# Substitutions in a minibinder against a transposase

Target, a transposase or one domain of it: MPRQRRTFTPEFKLQMVKLYENGKSRAAIAREYDLTPSGLDRWIKNHQETGSFTAKDNRTDAEIELEKLRKENQRLLMENDILKQAALIMGRK

Starting binder: SRRRGLRLLVREVRERNERVARNQREIIRLLAELIKLDEEDDNYDDEDETEEERRRRKRRFRRKRRRIMAEAAEDLRAFENLFREGKELLQ

Computed backbone of the complex, before any changes:
């Protein structure tokens, strides 16, 4: 008889997928958390294809990467300002 | 353009950030070389050095120092151009 009326939060699904990505076997995860193997496989496949289980996680991988690049760009600007000041000081000597 | 899609934009911005980072590493290298050059000159000690030899050494030092500073200044100007272009892409 298939399991019915079980719902899982996106956070729980993500945790199971992360266990798998970190090296735990699907069989071990299914056994320890009382999950069907087909359900777990579906979560793993969906994560590999979309990377998302929540509205916050519905951002594409590209949007996440763009945010990272914006932060890196700002850090590079701040570091360059320090380097400019160092060069000016050294040039006066 | 927006026709390239978000994935193409990410690739373009990443490539520009990599160029900016390479330029920054070059600036850091040049300033480190300058520090090392200044230290070598400050610590030079040759009891047998003639005054003429000292003057030639100091001229070589100043010439090399000016070359390094000019290169760093050029790289700093290039950084500002690259950064401005990348900032437009990130807005």
């Amino acid at each position: 008889m298939p399991r019915q009326r079980r719902t899982f939060t996106p956070e729980f699904k993500l945790q199971m997928v992360k266990l798998y990505e970190n090296g735990k076997s699907r069989a071990a995860i299914a056994r320890e958390y009382d999950l069907t193997p087909s359900g777990l496989d579906r979560w793993i496949k969906n994560h590999q294809e979309t990377g998302s289980f929540t509205a916050k996680d519905n951002r594409t991988d590209a949007e996440i990467e763009l945010e990272k690049l914006r932060k890196e760009n700002q850090r590079l600007l701040m570091e360059n300002d320090i380097l400019k000041q160092a060069a000016l000081i050294m040039g006066r000597k | 353009s927006r026709r390239r899609g978000l994935r193409l934009l990410v690739r373009e911005v990443r490539e520009r950030n990599e160029r900016v980072a390479r330029n920054q590493r070059e600036i850091i290298r040049l300033l480190a070389e300058l520090i090392k050059l200044d230290e070598e000159d400050d610590n030079y000690d040759d009891e047998d050095e003639t005054e003429e030899e000292r003057r030639r050494r100091k001229r070589r030092f100043r010439r090399k120092r000016r070359r390094i500073m000019a290169e760093a200044a050029e790289d700093l100007r290039a950084f500002e151009n690259l950064f401005r272009e990348g900032k437009e892409l990130l807005q």

All structures and binding effects described here were computed, not measured.

## Trial 1: E80K/L90K

On the binder's second helix, E80 formed a salt bridge with target K84, while L90 rested against target R70 and N73 and hydrogen-bonded to R70 through its backbone. As far as predicted binding went, E80K/L90K was neutral, and the starting design remained the best so far.

K80 found no lasting partner, and K90 only grazed target R70 and Q74. The lost contacts may have contributed little, as often happens with interactions exposed to water.

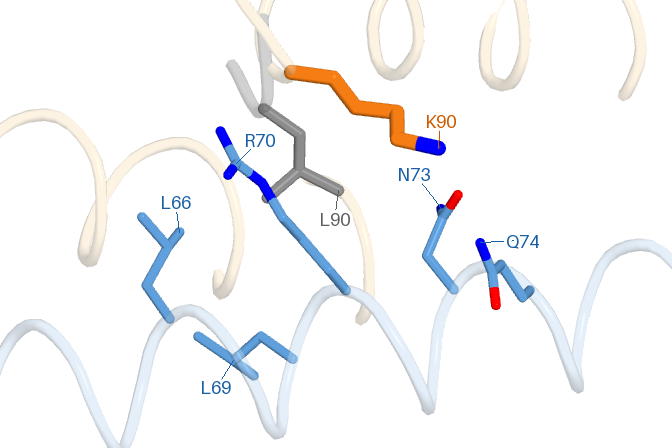
Binder L90K, with the old side chain in gray, the new one in orange and target L66, L69, R70, N73 and Q74 in blue. Each close-up shows one of several predicted models, with close polar atoms joined by dashes; the discussion ignores those that don't recur across predictions.

## Trial 2: L31V

L31, on the binder's first helix, lay against target A87. As a result of L31V, predicted affinity was lost, and leucine stayed.

The variant could not be placed reliably on the target, so there were no new contacts to inspect. Valine is shorter than leucine and less favorable in a helix, and either property could have mattered.

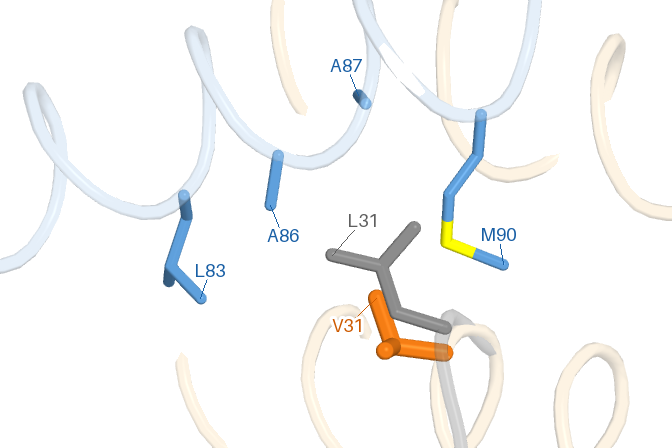
Binder L31V laid onto the earlier design's pose, with target L83, A86, A87 and M90.

## Trial 3: N17L

Binder N17, on the first helix, hydrogen-bonded to target N73 and the backbone of target L69. The modelled grip of the N17L variant neither tightened nor loosened, and the substitution was set aside.

Leucine settled against target L69, E72 and N73. This packing plausibly made up for the missing hydrogen bonds.

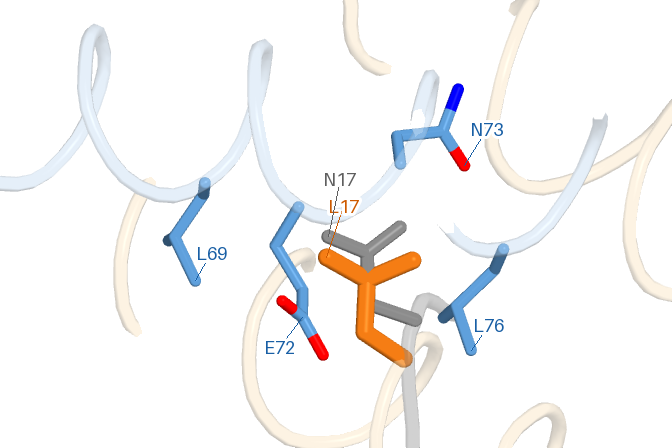
Binder N17L with target L69, E72, N73 and L76.

## Trial 4: L31R

Binder L31, the neighbor of target A87, was next replaced by arginine. The short version for L31R: worse predicted binding, so it was not kept.

Again no trustworthy arrangement of the complex emerged. A charged group would probably be costly to bury here. Together with L31V, this suggested that the site preferred a nonpolar side chain of leucine's shape.

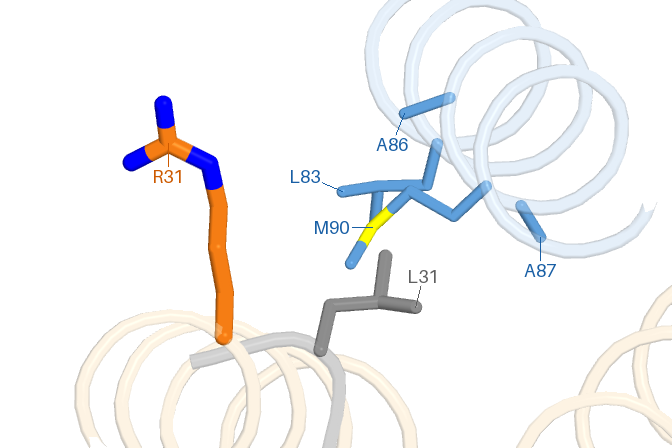
Binder L31R laid onto the earlier design's pose, with target L83, A86, A87 and M90.

## Trial 5: R7W/M69N

R7, early in the binder's first helix, had no consistent target contact, while M69 on the second helix touched target G91. For binding the target, R7W/M69N was predicted to be neutral, and neither substitution went forward.

W7 leaned on target D61 and A62, and N69 merely brushed target A87, M90 and G91. A gain at one site may have offset a loss at the other, or both may have mattered little.

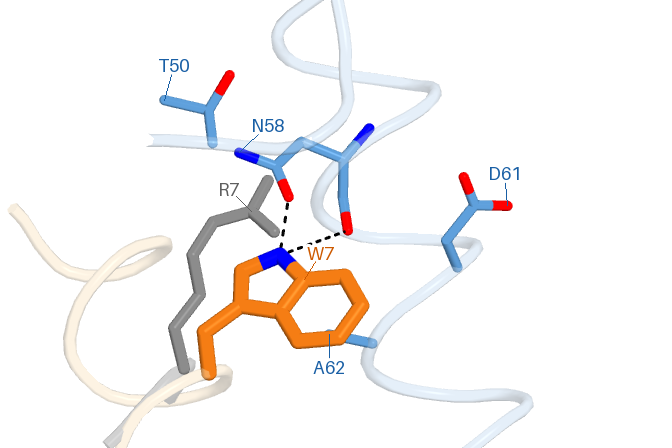
Binder R7W, with the old binder laid onto the new pose, near target T50, N58, D61 and A62.

## Trial 6: A72I

A72, on the binder's second helix, made no sustained contact with the target. With A72I, predicted affinity was gained, and this variant became the best design so far.

Isoleucine just reached target A87, while hydrogen bonds from binder Q24 to target E79 and from binder L90 to target R70 disappeared. The larger nonpolar side chain may have helped fill a gap, but so light a contact did not fully explain the gain.

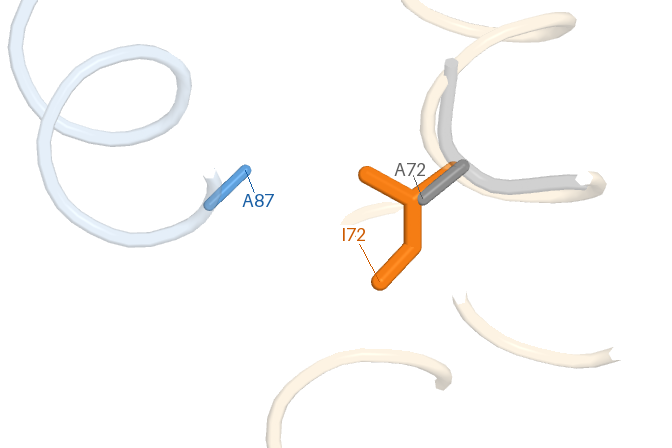
Binder A72I, with the old binder laid onto the new pose, near target A87.

## Trial 7: Q24F/L31Y

In the A72I design, first-helix Q24 hydrogen-bonded to the backbone of target L76 and touched target L83, while binder L31 sat against target A86 and A87. The computed grip of the Q24F/L31Y variant loosened greatly, and the pair was dropped.

No dependable model of the complex was obtained. The aromatic rings may have crowded the interface, and phenylalanine could not supply glutamine's hydrogen bond, but the loss could not be assigned to either substitution alone.

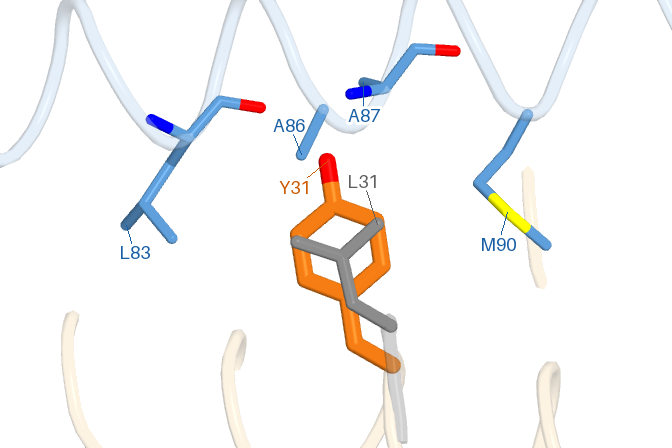
Binder L31Y laid onto the earlier design's pose, with target L83, A86, A87 and M90.

## Trial 8: G86V

G86, late in the binder's second helix, had no regular partner on the target. In short, G86V gave better predicted binding, and it joined A72I in the best design so far.

Valine packed against target N73, and binder Q24 moved its hydrogen bond from the backbone of target L76 to target E79. Adding a side chain probably helped by extending the contact surface, and removing a flexible glycine may also have steadied the helix.

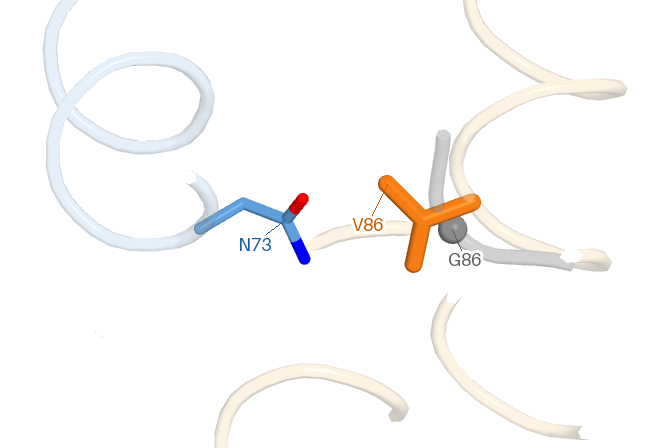
Binder G86V, with the old binder laid onto the new pose, near target N73.

## Trial 9: R65M

R65, on the binder's second helix, hydrogen-bonded to the backbone of target M90 and lay along target K93. As far as modelled binding went, R65M was strongly detrimental, so arginine stayed.

Methionine held no stable contact, and the binder shifted. Binder R62 took up a hydrogen bond to the backbone of target M90, but distant packing between binder L9 and target L66, and between binder V10 and target A62, was lost. R65 therefore seemed to help position the whole binder, through a bond that methionine's side chain cannot donate.

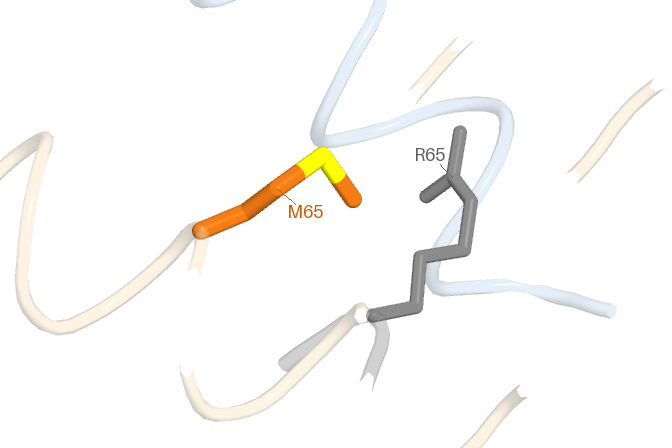
Binder R65M, with the old binder laid onto the new pose and no target residue near enough to draw.

## Trial 10: R3K/I27K

On the binder's first helix, R3 had no persistent contact and I27 touched target L83. As a result of R3K/I27K, predicted affinity was neither gained nor lost, and the pair was left behind.

K3 remained unengaged. K27 still touched target L83 and added a hydrogen bond to target N80, while binder Q24 changed partners again. Lysine's long hydrocarbon stem apparently stood in for isoleucine.

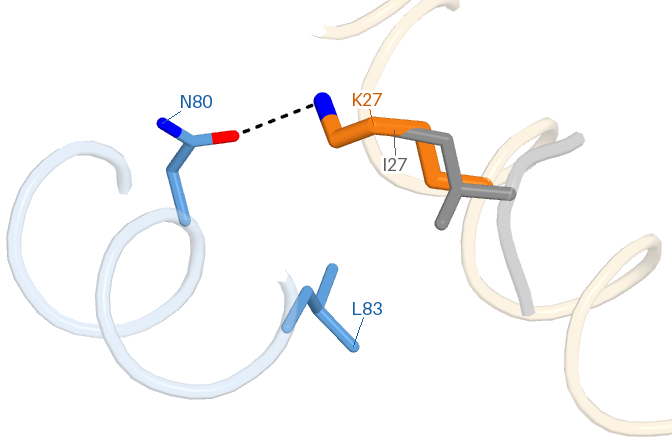
Binder I27K with target N80 and L83.

## Trial 11: V20I/F79N

Binder V20, on the first helix, contacted target L76, and binder F79, on the second, rested on target N80. The predicted grip of the V20I/F79N variant tightened greatly, and both substitutions entered the best design so far.

I20 kept the contact with target L76, and N79 hydrogen-bonded to target N80. Binder Q24 also bonded to target N80 and the backbone of target L76, giving up target E79. Polar partners probably suited the N80 amide better than an aromatic ring did, and isoleucine may have packed more fully, but neither substitution was tested alone.

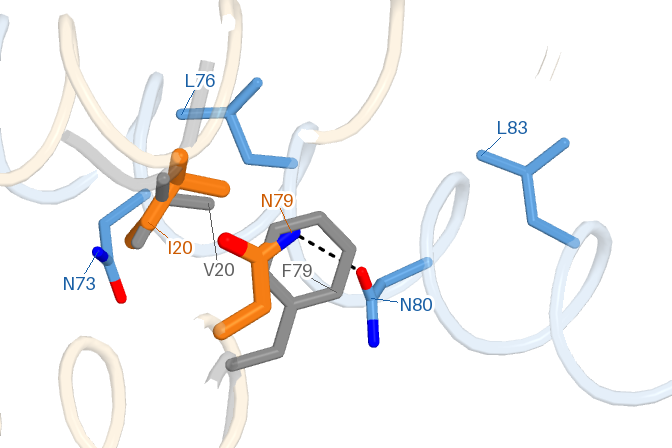
Binder V20I/F79N with target N73, L76, N80 and L83.

## Trial 12: Q24N

Binder Q24 now hydrogen-bonded to target N80 and the backbone of target L76, and lay against target N80 and L83. The short version for Q24N: likely no change in computed binding, so glutamine remained.

The shorter amide kept the backbone bond and the packing, but bonded to target E79 instead of N80. One polar partner seemed about as useful as the other.

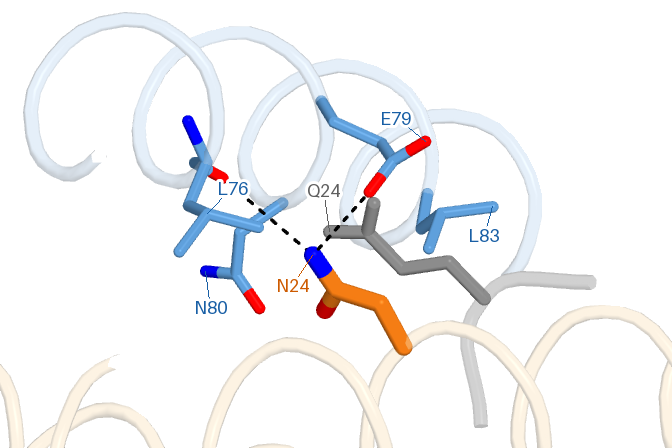
Binder Q24N with target L76, E79, N80 and L83.

## Trial 13: M69I

Binder M69 still sat against target G91. In terms of predicted binding, M69I was neutral and was not adopted.

Isoleucine only skimmed target G91. Together with the earlier variant containing M69N, this suggested that close packing here contributed little.

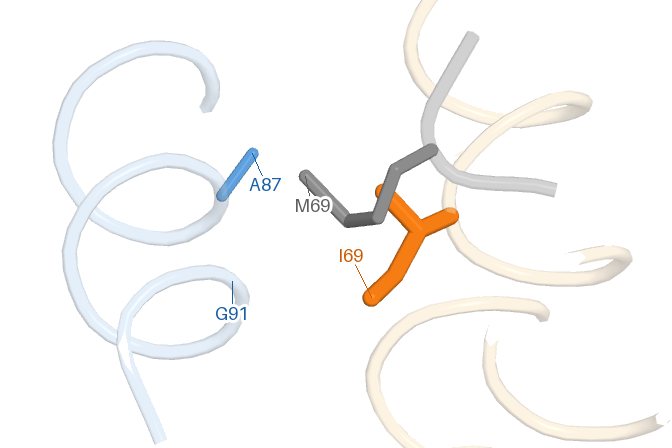
Binder M69I with target A87 and G91.

## Trial 14: E18R/Q24E

On the binder's first helix, E18 had no steady partner, while Q24 engaged target L76, N80 and L83. With E18R/Q24E, expected affinity neither rose nor fell, and the best design so far stood.

R18 stayed free of the target. E24 kept its packing and bonded to the backbone of target N80, but sat near the like charge of target E79. Binder N17 gained a hydrogen bond to target E72, which may have helped offset any repulsion.

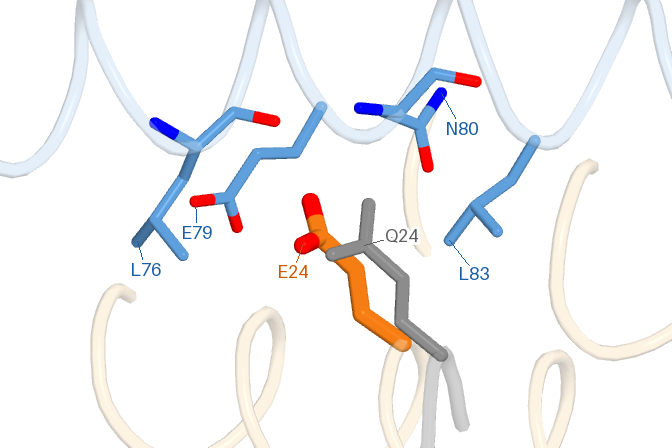
Binder Q24E with target L76, E79, N80 and L83.

## Trial 15: R7L

In the best design so far, binder R7 touched target N58. The modelled grip of the R7L variant was neither tighter nor looser, and arginine was retained.

Leucine made only glancing contact with target A62. As with tryptophan earlier, this position at the end of the interface appeared tolerant of very different side chains.

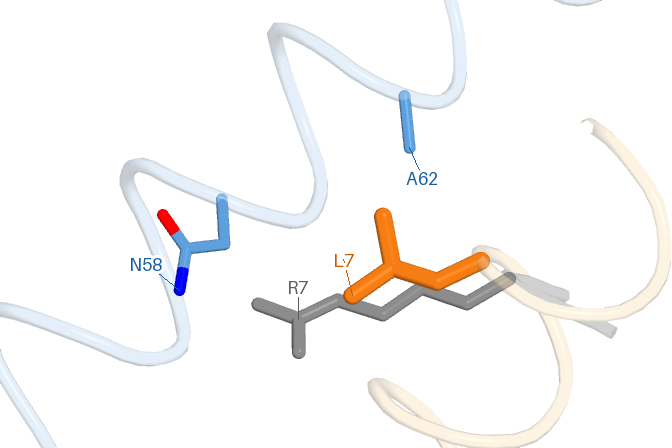
Binder R7L with target N58 and A62.

## Trial 16: L6F

L6, on the binder's first helix, nestled against target A62 and E63. In brief, L6F was predicted to leave binding unchanged, and it was not carried forward.

Phenylalanine kept both contacts and reached target L66, while binder V10 picked up target L69. The contacts did not explain why this extra packing brought no benefit.

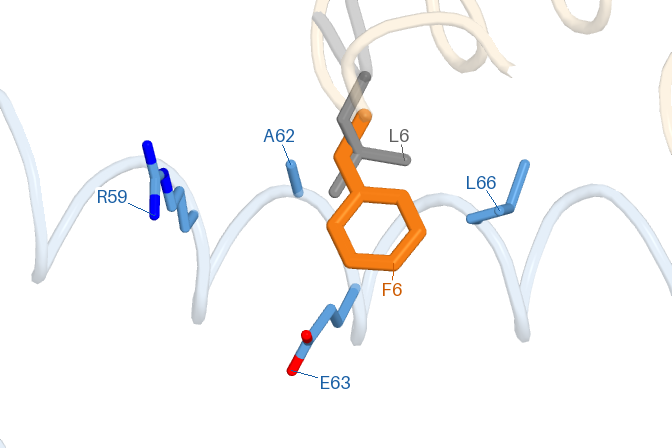
Binder L6F with target R59, A62, E63 and L66.

## The V20I/A72I/F79N/G86V design

The best design overall carried V20I/A72I/F79N/G86V. Its interface was modelled with confidence, and its predicted binding was far better than that of the starting design.

Final binder: SRRRGLRLLVREVRERNERIARNQREIIRLLAELIKLDEEDDNYDDEDETEEERRRRKRRFRRKRRRIMAEIAEDLRANENLFREVKELLQ

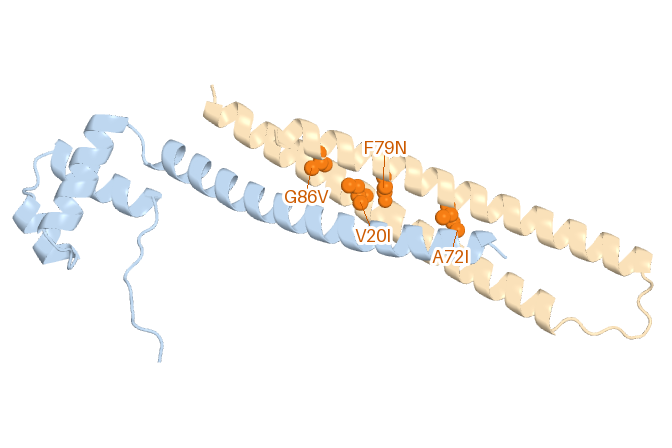
The whole final complex, with the target in pale blue, the binder in pale orange and the side chains that differ from the start as orange spheres.

## What this target wants from a binder

The predictions favored two binder helices lying along a helical stretch of the target. Nonpolar binder residues V10, V13, I20, I27, I28, L31, L34 and I35 covered target L66, L69, L76, L83, A86 and M90, although most were never varied. Isoleucine at binder position 72 and valine at 86 each improved on a smaller residue. Around target N80, the favored arrangement was hydrogen-bonding amides at binder positions 24 and 79, with isoleucine at 20 alongside.

The predictions also favored keeping binder L31 and R65. They argued against valine or arginine at 31, paired aromatics at 24 and 31, and trading the hydrogen-bond donor at 65 for methionine. The substitutions tried at binder positions 3, 6, 7, 17, 18, 27, 69, 80 and 90, several only in pairs, left predicted binding about the same, even when they added contacts.